Interviewer: The starting design is an antibody Fv against a DUF2492 family protein from Corallincola.

Target: MTSIHGHKVLELILSSAPNQSLTELRQLVINNFGADAIYHTCSESDMDLDSLLAFFVARGKVAGDDGALNVDETKICQHH

Starting design: VH: QVQLVQSGAEVKKPGSSVKVSCKASGGSFSSSDFSWVRQAPGQGLEWMGGIILDLGTTNYAQKFQGRVTITADESTSTAYMELSSLRSEDTAVYYCARADSRRPTNVLDVWGQGTTVTVSS VL: QSVLTQPPSVSEAPRQRVTISCSGSSSNIGAFAVNWYQQLPGKAPKLLIYYNNKRASGVSDRFSGSKSGTSASLAISGLQSEDEADYYCAAIEFSTRGSVFGGGTQLTVL

Predicted structure:
Amino acid sequence: MTSIHGHKVLELILSSAPNQSLTELRQLVINNFGADAIYHTCSESDMDLDSLLAFFVARGKVAGDDGALNVDETKICQHH
Amino acid sequence: QVQLVQSGAEVKKPGSSVKVSCKASGGSFSSSDFSWVRQAPGQGLEWMGGIILDLGTTNYAQKFQGRVTITADESTSTAYMELSSLRSEDTAVYYCARADSRRPTNVLDVWGQGTTVTVSS
Amino acid sequence: QSVLTQPPSVSEAPRQRVTISCSGSSSNIGAFAVNWYQQLPGKAPKLLIYYNNKRASGVSDRFSGSKSGTSASLAISGLQSEDEADYYCAAIEFSTRGSVFGGGTQLTVL
């Protein structure tokens, strides 16, 4: 089973309109990657979607109000 | 292993302020995020706020907005929580706790010993 | 009035199994991973479970966590007198971007 980098989830959210609710965002991710997908970040592995989203929201990578979610590109991890 | 040691117990009068310190050792201070959680006598845990060190941002529970200030001093590896305009219902044990910055800020895997603050006239 | 609802107390006999429930909403447990904390009498809280079902370092495999919809559960098997403590669930609350705790559950081993 291939782990999906959380950056791909952020890219998916960023490509969507900013009028998403939290529920819609979760469903979008599930539709694209599957309900049982496993995720990782630069420094953490073995995360389900719940854990990944907690990380994104807590660190401000996913911003905005329910119904108007957005990605804060200034808070995306810089690789290389 | 990260350890958190808090400042000692305080007795305060209503209307005054208290500043509790939380010194971290045994790990990289800047790779941790800190939360302050209080517990009134016989009551449950109540999140007050936190600081994300590498982003330099703070977040406070609405109940404490305007009365609480959370800061950190990287040179001494110490986080601080200051609560102003104290009232008797602020009598509680105040805990600092940390999360590894690689995890959500609410995964609090290290806790200080707690600081008892008593507000009485 | 806790955002996350837990029974105030539960009890069960030694060597038996107990579950502690935690009920939330789509803006917290429904969206974000649940953590569980143990607080022994007179002690600071201790992380037991994070990411819904992962045990923290040094935590016995008698402790397990699960989540379904907007509800989470902590299970403790093989109950021992040392398990007598208060147990708290916690999650991120989206509206505040901060942490919320359940009201706590006092476990008694009879």

How does it sit?

Designer: Every structure and effect here is a model's prediction, plausible but untested by experiment. Numbering is sequential along each chain. Antibody residues carry HC or LC, for heavy or light chain, and unlabelled residues are the target's.

LC Phe32 and LC Phe94 cover a hydrophobic patch around Leu22 and Val57. CDR-L2 faces an acidic stretch from Glu44 to Asp50, while HC Asp33 and HC Asp54 form salt bridges with Arg59.

Interviewer: What comes of the first round, HC L55D with LC Y51F?

Designer: Predicted binding is essentially unchanged, so the starting design remains the parent, the one we build on. HC residue 55 trades packing against Arg59 for a salt bridge with Lys75, and HC Asp54 loses its bridge. LC Phe51 keeps the ring's packing but lacks the hydroxyl that bonded to Glu44. Gains and losses may cancel.

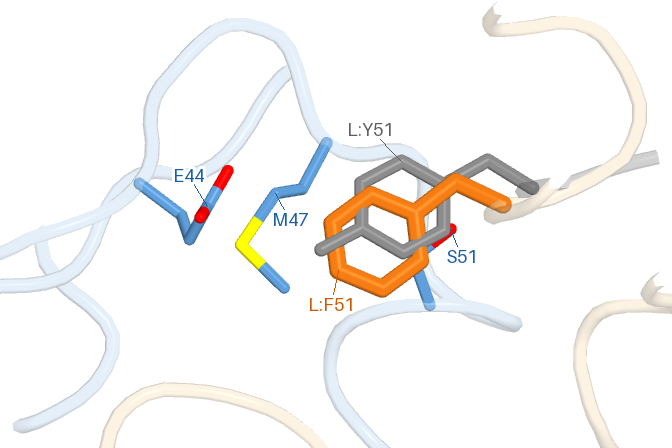
LC Y51F is shown with target Glu44, Met47 and Ser51, with the old side chain gray, the new one orange and the target blue. Dashes in these pictures mark polar contacts in a single prediction; only those that persist from model to model count as bonds in the text.

Interviewer: And LC K54N, in CDR-L2?

Designer: Predicted binding is reduced. The lysine forms a salt bridge with Asp46, which a short, neutral asparagine cannot replace. That is only a likely cause, since the variant cannot be placed reliably.

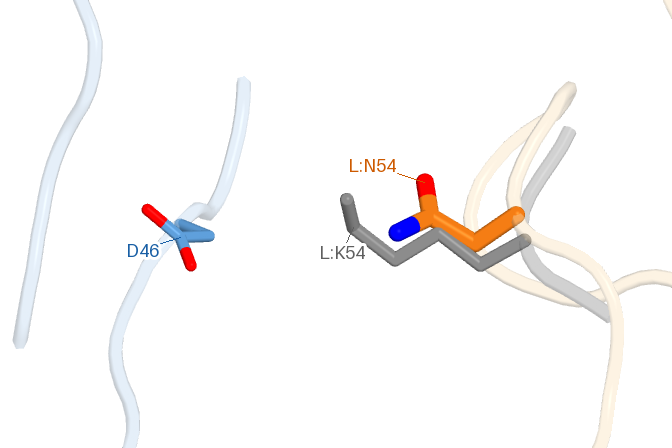
LC K54N is shown beside target Asp46.

Interviewer: What about LC F32Y, in CDR-L1?

Designer: It underperforms in silico. The phenylalanine nestles among Leu22, Leu53, Ala54 and Val57. The tyrosine's position is uncertain, but a hydroxyl may be costly to bury in such nonpolar surroundings.

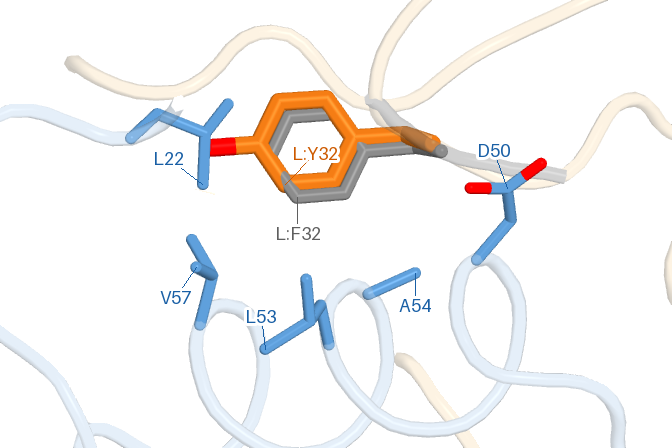
LC F32Y appears among target Leu22, Leu53, Ala54 and Val57.

Interviewer: How do HC L55M and LC A33V fare together?

Designer: They give a predicted loss. In the parent, HC Leu55 rests against Arg59, and LC Ala33 lies against Asp50 and Ser51, bonding backbone to backbone with Asp50. A branched valine might crowd that close approach, but there is no dependable structure, and neither swap is isolated.

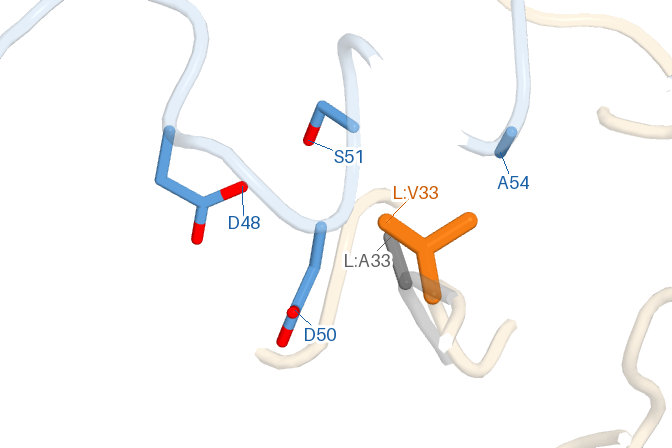
LC A33V is shown near target Asp48, Asp50, Ser51 and Ala54.

Interviewer: What does LC S27L do?

Designer: Predicted binding is improved, and this becomes the parent. The CDR-L1 serine only grazes Leu22, and leucine grazes both Leu22 and Asp66. Such faint contacts don't really explain the gain.

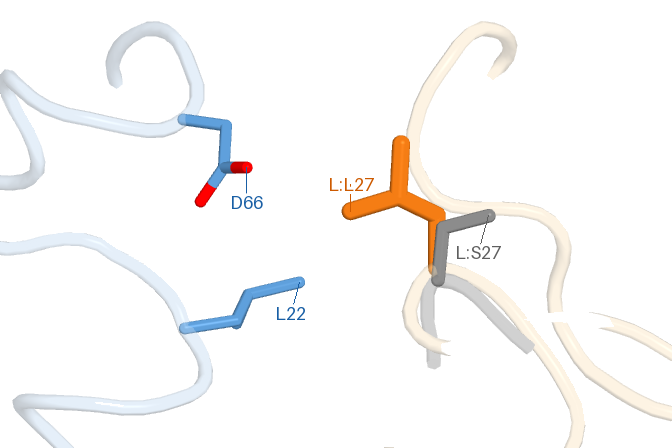
LC S27L appears with target Leu22 and Asp66.

Interviewer: And LC I92L, in CDR-L3?

Designer: It outperforms the parent in silico and is kept. Isoleucine reaches only Ala54, whereas leucine also meets Val57 and Ala58 on the same helix. Branching farther from the backbone seems to suit this nonpolar surface. HC Asp100 and HC Arg103 also gain backbone hydrogen bonds to Arg59, though HC Asp54 loses its salt bridge.

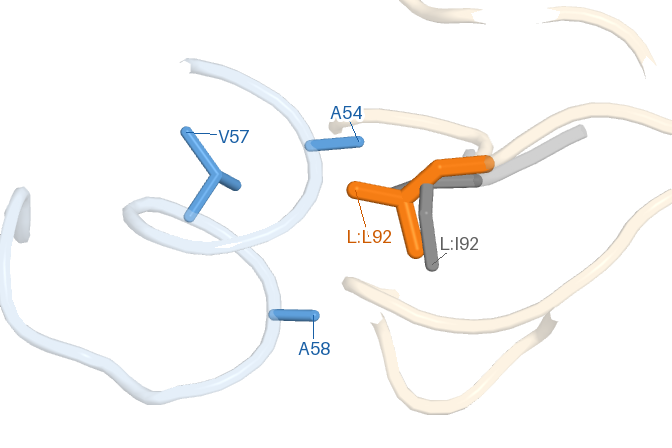
LC I92L is shown with target Ala54, Val57 and Ala58.

Interviewer: What about LC L92V at that same position?

Designer: That brings a large predicted loss, so leucine stays. Valine touches only Ala54, and those two backbone bonds to Arg59 disappear even as the HC Asp54 bridge returns. It is probably too short to span the patch.

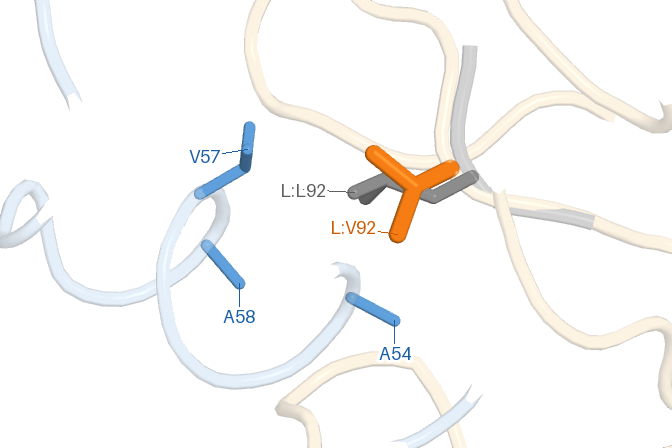
LC L92V is shown with target Ala54, Val57 and Ala58.

Interviewer: How does HC T105K with LC F32Y turn out?

Designer: Predicted binding is sharply reduced. HC Thr105 lies against Ala58 and Arg59, where lysine would bring like charges together, and the tyrosine has already been unfavorable alone in the hydrophobic patch. The model settles on no clear arrangement, so the lysine's role is uncertain.

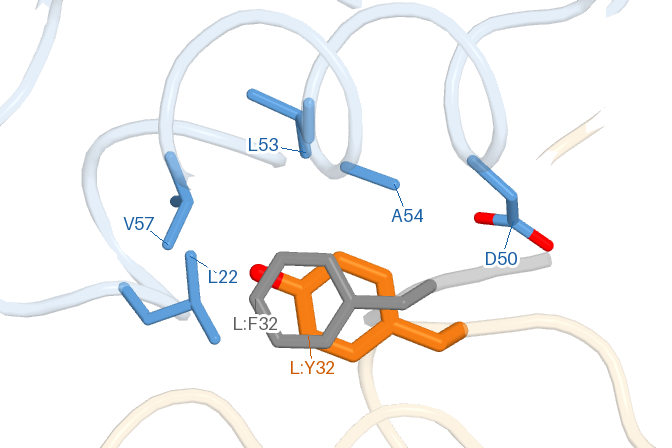
LC F32Y appears with target Leu22, Asp50, Leu53, Ala54 and Val57.

Interviewer: The next round combines HC F34I, HC L53P and LC A31V. What happens?

Designer: There is a predicted gain, and all three carry forward. Neither HC position, in CDR-H1 and CDR-H2, holds a steady target contact before or after, so any effect may come through loop shape. LC Val31 keeps the alanine's contact with Leu22 but loses its backbone bond to Arg26. Elsewhere, LC Phe94 gains packing against Gly64, and LC Arg97 against Ala58. No single swap can take the credit.

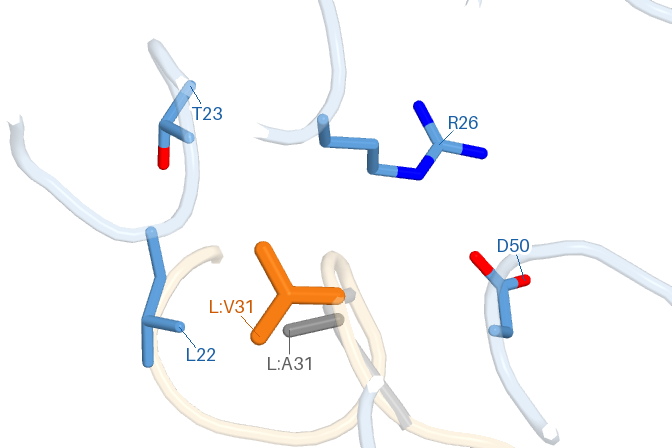
LC A31V is shown near target Leu22, Thr23 and Arg26.

Interviewer: And HC P53L, HC S101A and HC L108M?

Designer: The trio underperforms in silico. HC residues 53 and 108 make no lasting target contact either way, and HC Ala101 keeps the serine's backbone bond to Arg59. The cost may be indirect, as HC Leu55 loses its packing against Arg59 and LC Phe94 leaves Gly64.

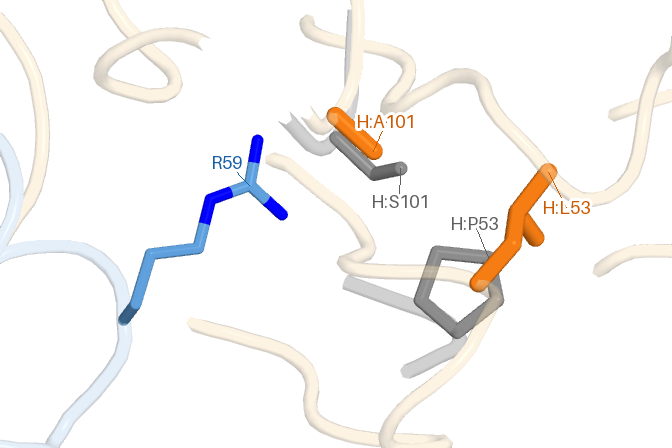
HC S101A and HC P53L appear with target Arg59.

Interviewer: What comes of LC A33K?

Designer: Predicted binding is greatly reduced. Lysine gains a salt bridge with Asp48 and a hydrogen bond to Ser51, but the alanine's backbone bond with Asp50 goes, as do two CDR-H3 backbone bonds to Arg59. Together with the valine round, this suggests that small size matters more here than complementary charge.

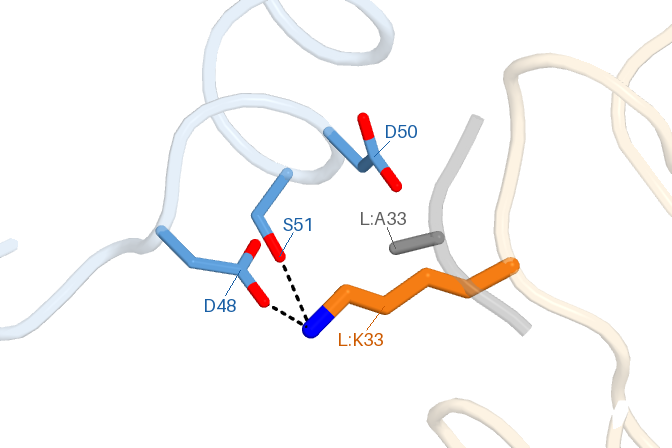
LC A33K is shown with target Asp48, Asp50 and Ser51.

Interviewer: What about HC S101A alone?

Designer: It gives a predicted loss, so serine stays in CDR-H3. Both residues bond to Arg59 through the backbone, and the contacts leave the difference unexplained.

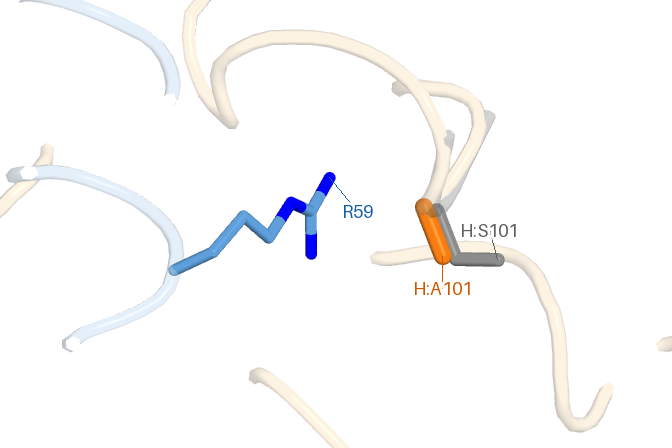
HC S101A appears beside target Arg59.

Interviewer: And HC P104S with HC T105S, in the same loop?

Designer: The pair outperforms the parent in silico and replaces it. HC Ser104 keeps the proline's contact with Ala54 but not Phe55, and HC Ser105 only brushes Ala58, where threonine packed. Meanwhile Glu44 gains a hydrogen bond from LC Tyr50 in place of LC Tyr51, and LC Lys54 moves its salt bridge there from Asp46. The smaller residues may permit this rearrangement, though their shares can't be separated.

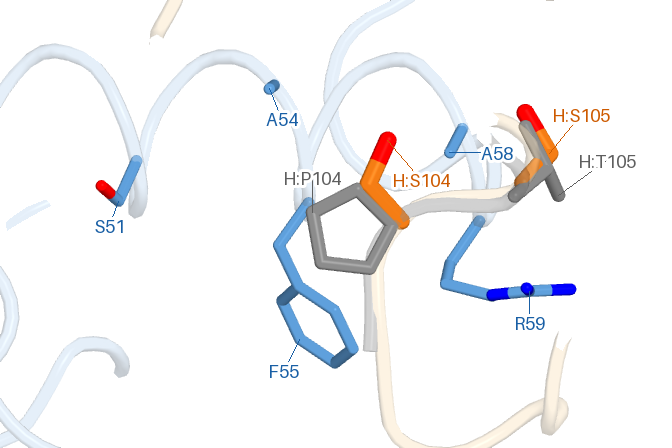
HC P104S and HC T105S are shown with target Ala54, Phe55, Ala58 and Arg59.

Interviewer: How about HC I52V, LC Y50K and LC R97V?

Designer: The predicted loss is large. HC residue 52 is marginal to the interface either way. Lysine at LC framework position 50 loses the tyrosine's bond to Glu44. In CDR-L3, valine still touches Val57 but gives up the arginine's hydrogen bond to that residue's backbone and its packing against Ala58. Either lost bond could contribute.

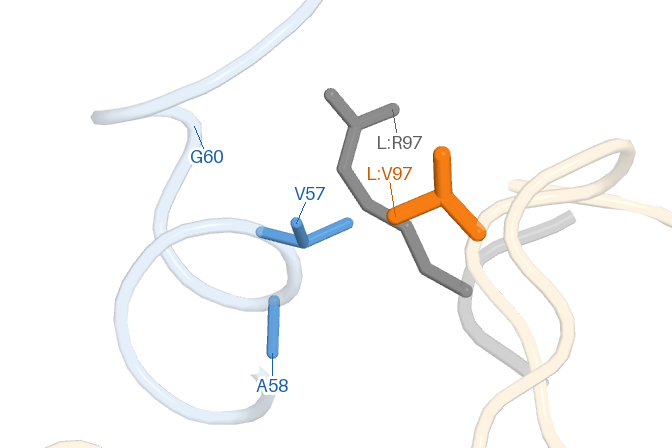
LC R97V appears with target Val57, Ala58 and Gly60.

Interviewer: What does LC K54T do?

Designer: It underperforms by a wide margin in silico. The lysine now bridges to Glu44 and bonds to the backbone of Ser45 and Asp46, while threonine holds no stable contact. As with asparagine, the likely problem is losing both reach and positive charge beside an acidic loop.

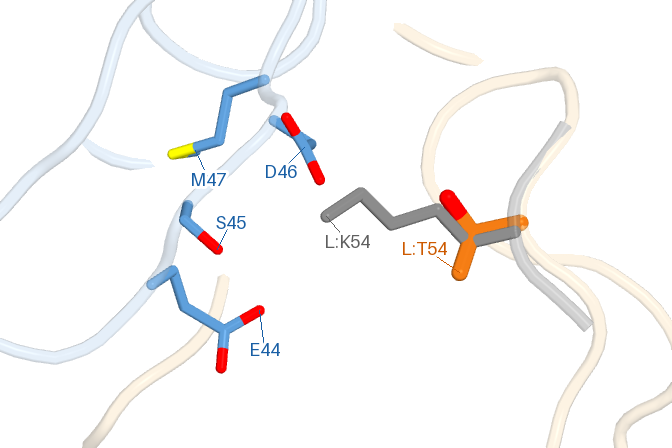
LC K54T is shown with target Glu44, Ser45, Asp46 and Met47.

Interviewer: And HC R103W with LC F94G?

Designer: Predicted binding is much reduced. In the parent, HC Arg103 pairs with Glu44, and LC Phe94 spreads across Leu22, Val57, Leu69 and the loop from Gly64 to Asp66. Tryptophan removes the charge and glycine the whole side chain. Either could matter, but the variant has no trustworthy structure to consult.

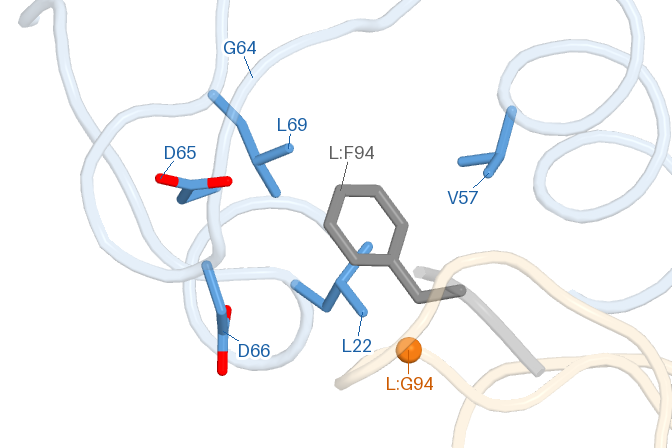
LC F94G appears among target Leu22, Val57, Gly64, Asp65, Asp66 and Leu69.

Interviewer: What happens with HC D33E, HC S104M and LC Y51Q?

Designer: They bring a steep predicted loss. HC Glu33 fails to keep the aspartate's bridge to Arg59, despite having the same charge. HC Met104 leaves Ala54 and only skims Glu44. LC Gln51 bonds to Ser51 and the Asp46 backbone but loses the ring's packing against Glu44 and Met47. The whole antibody shifts, so blame is hard to assign.

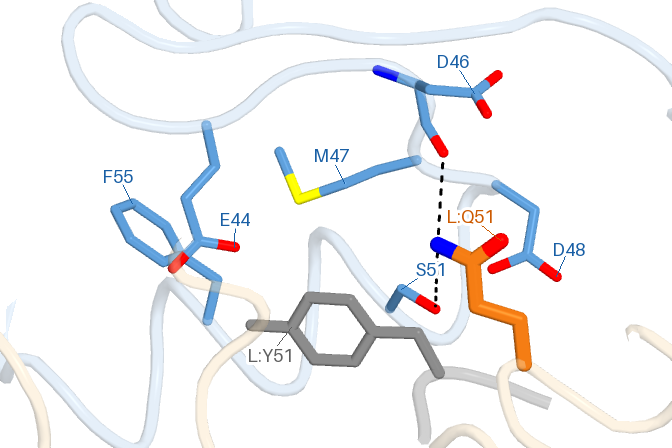
LC Y51Q is shown with target Glu44, Asp46, Met47 and Ser51.

Interviewer: And LC L92I?

Designer: Predicted binding is strongly reduced, and leucine stays. Isoleucine keeps Ala54 but loses Val57, and the backbone bonds from HC Asp100 and HC Arg103 to Arg59 vanish, just as with valine. Both residues branch next to the backbone, which suggests that shape matters here beyond hydrophobicity.

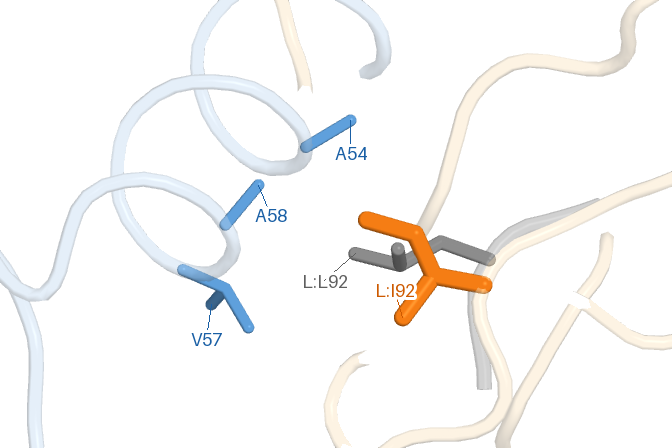
LC L92I is shown with target Ala54, Val57 and Ala58.

Interviewer: Which design comes out best overall?

Designer: The one carrying HC F34I, L53P, P104S and T105S, with LC S27L, A31V and I92L. It far outperforms the start in silico, and its interface is modelled with confidence.

Final design: VH: QVQLVQSGAEVKKPGSSVKVSCKASGGSFSSSDISWVRQAPGQGLEWMGGIIPDLGTTNYAQKFQGRVTITADESTSTAYMELSSLRSEDTAVYYCARADSRRSSNVLDVWGQGTTVTVSS VL: QSVLTQPPSVSEAPRQRVTISCSGSSLNIGVFAVNWYQQLPGKAPKLLIYYNNKRASGVSDRFSGSKSGTSASLAISGLQSEDEADYYCAALEFSTRGSVFGGGTQLTVL

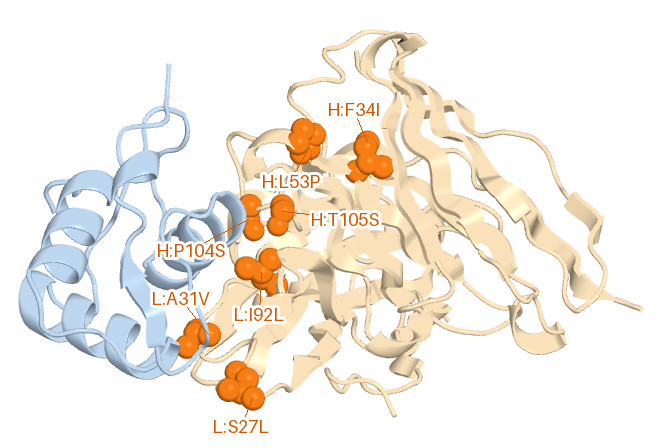
The final complex is shown with the target pale blue, the binder pale orange and side chains that differ from the start as orange spheres.

Interviewer: So what does this target want from a binder?

Designer: On the hydrophobic patch around Leu22, Ala54 and Val57, the predictions favor well-fitted nonpolar side chains: phenylalanine over tyrosine at LC 32, and leucine over isoleucine or valine at LC 92. LC Phe94 and LC Arg97 also look worth keeping, though they change only alongside other swaps.

Along the acidic stretch, they favor a long, positive side chain at LC 54, accompanied by HC Arg103 and the tyrosines at LC 50 and 51. LC 33 does best as a small alanine whose backbone can meet Asp50.

Around Arg59, the favored design keeps HC Asp33, HC Ser101 and the CDR-H3 backbone bonds, with serines as a pair at HC 104 and 105. The predictions argue against shortening side chains that reach the target, adding polarity to the hydrophobic patch, or gaining a salt bridge at the expense of close backbone contact.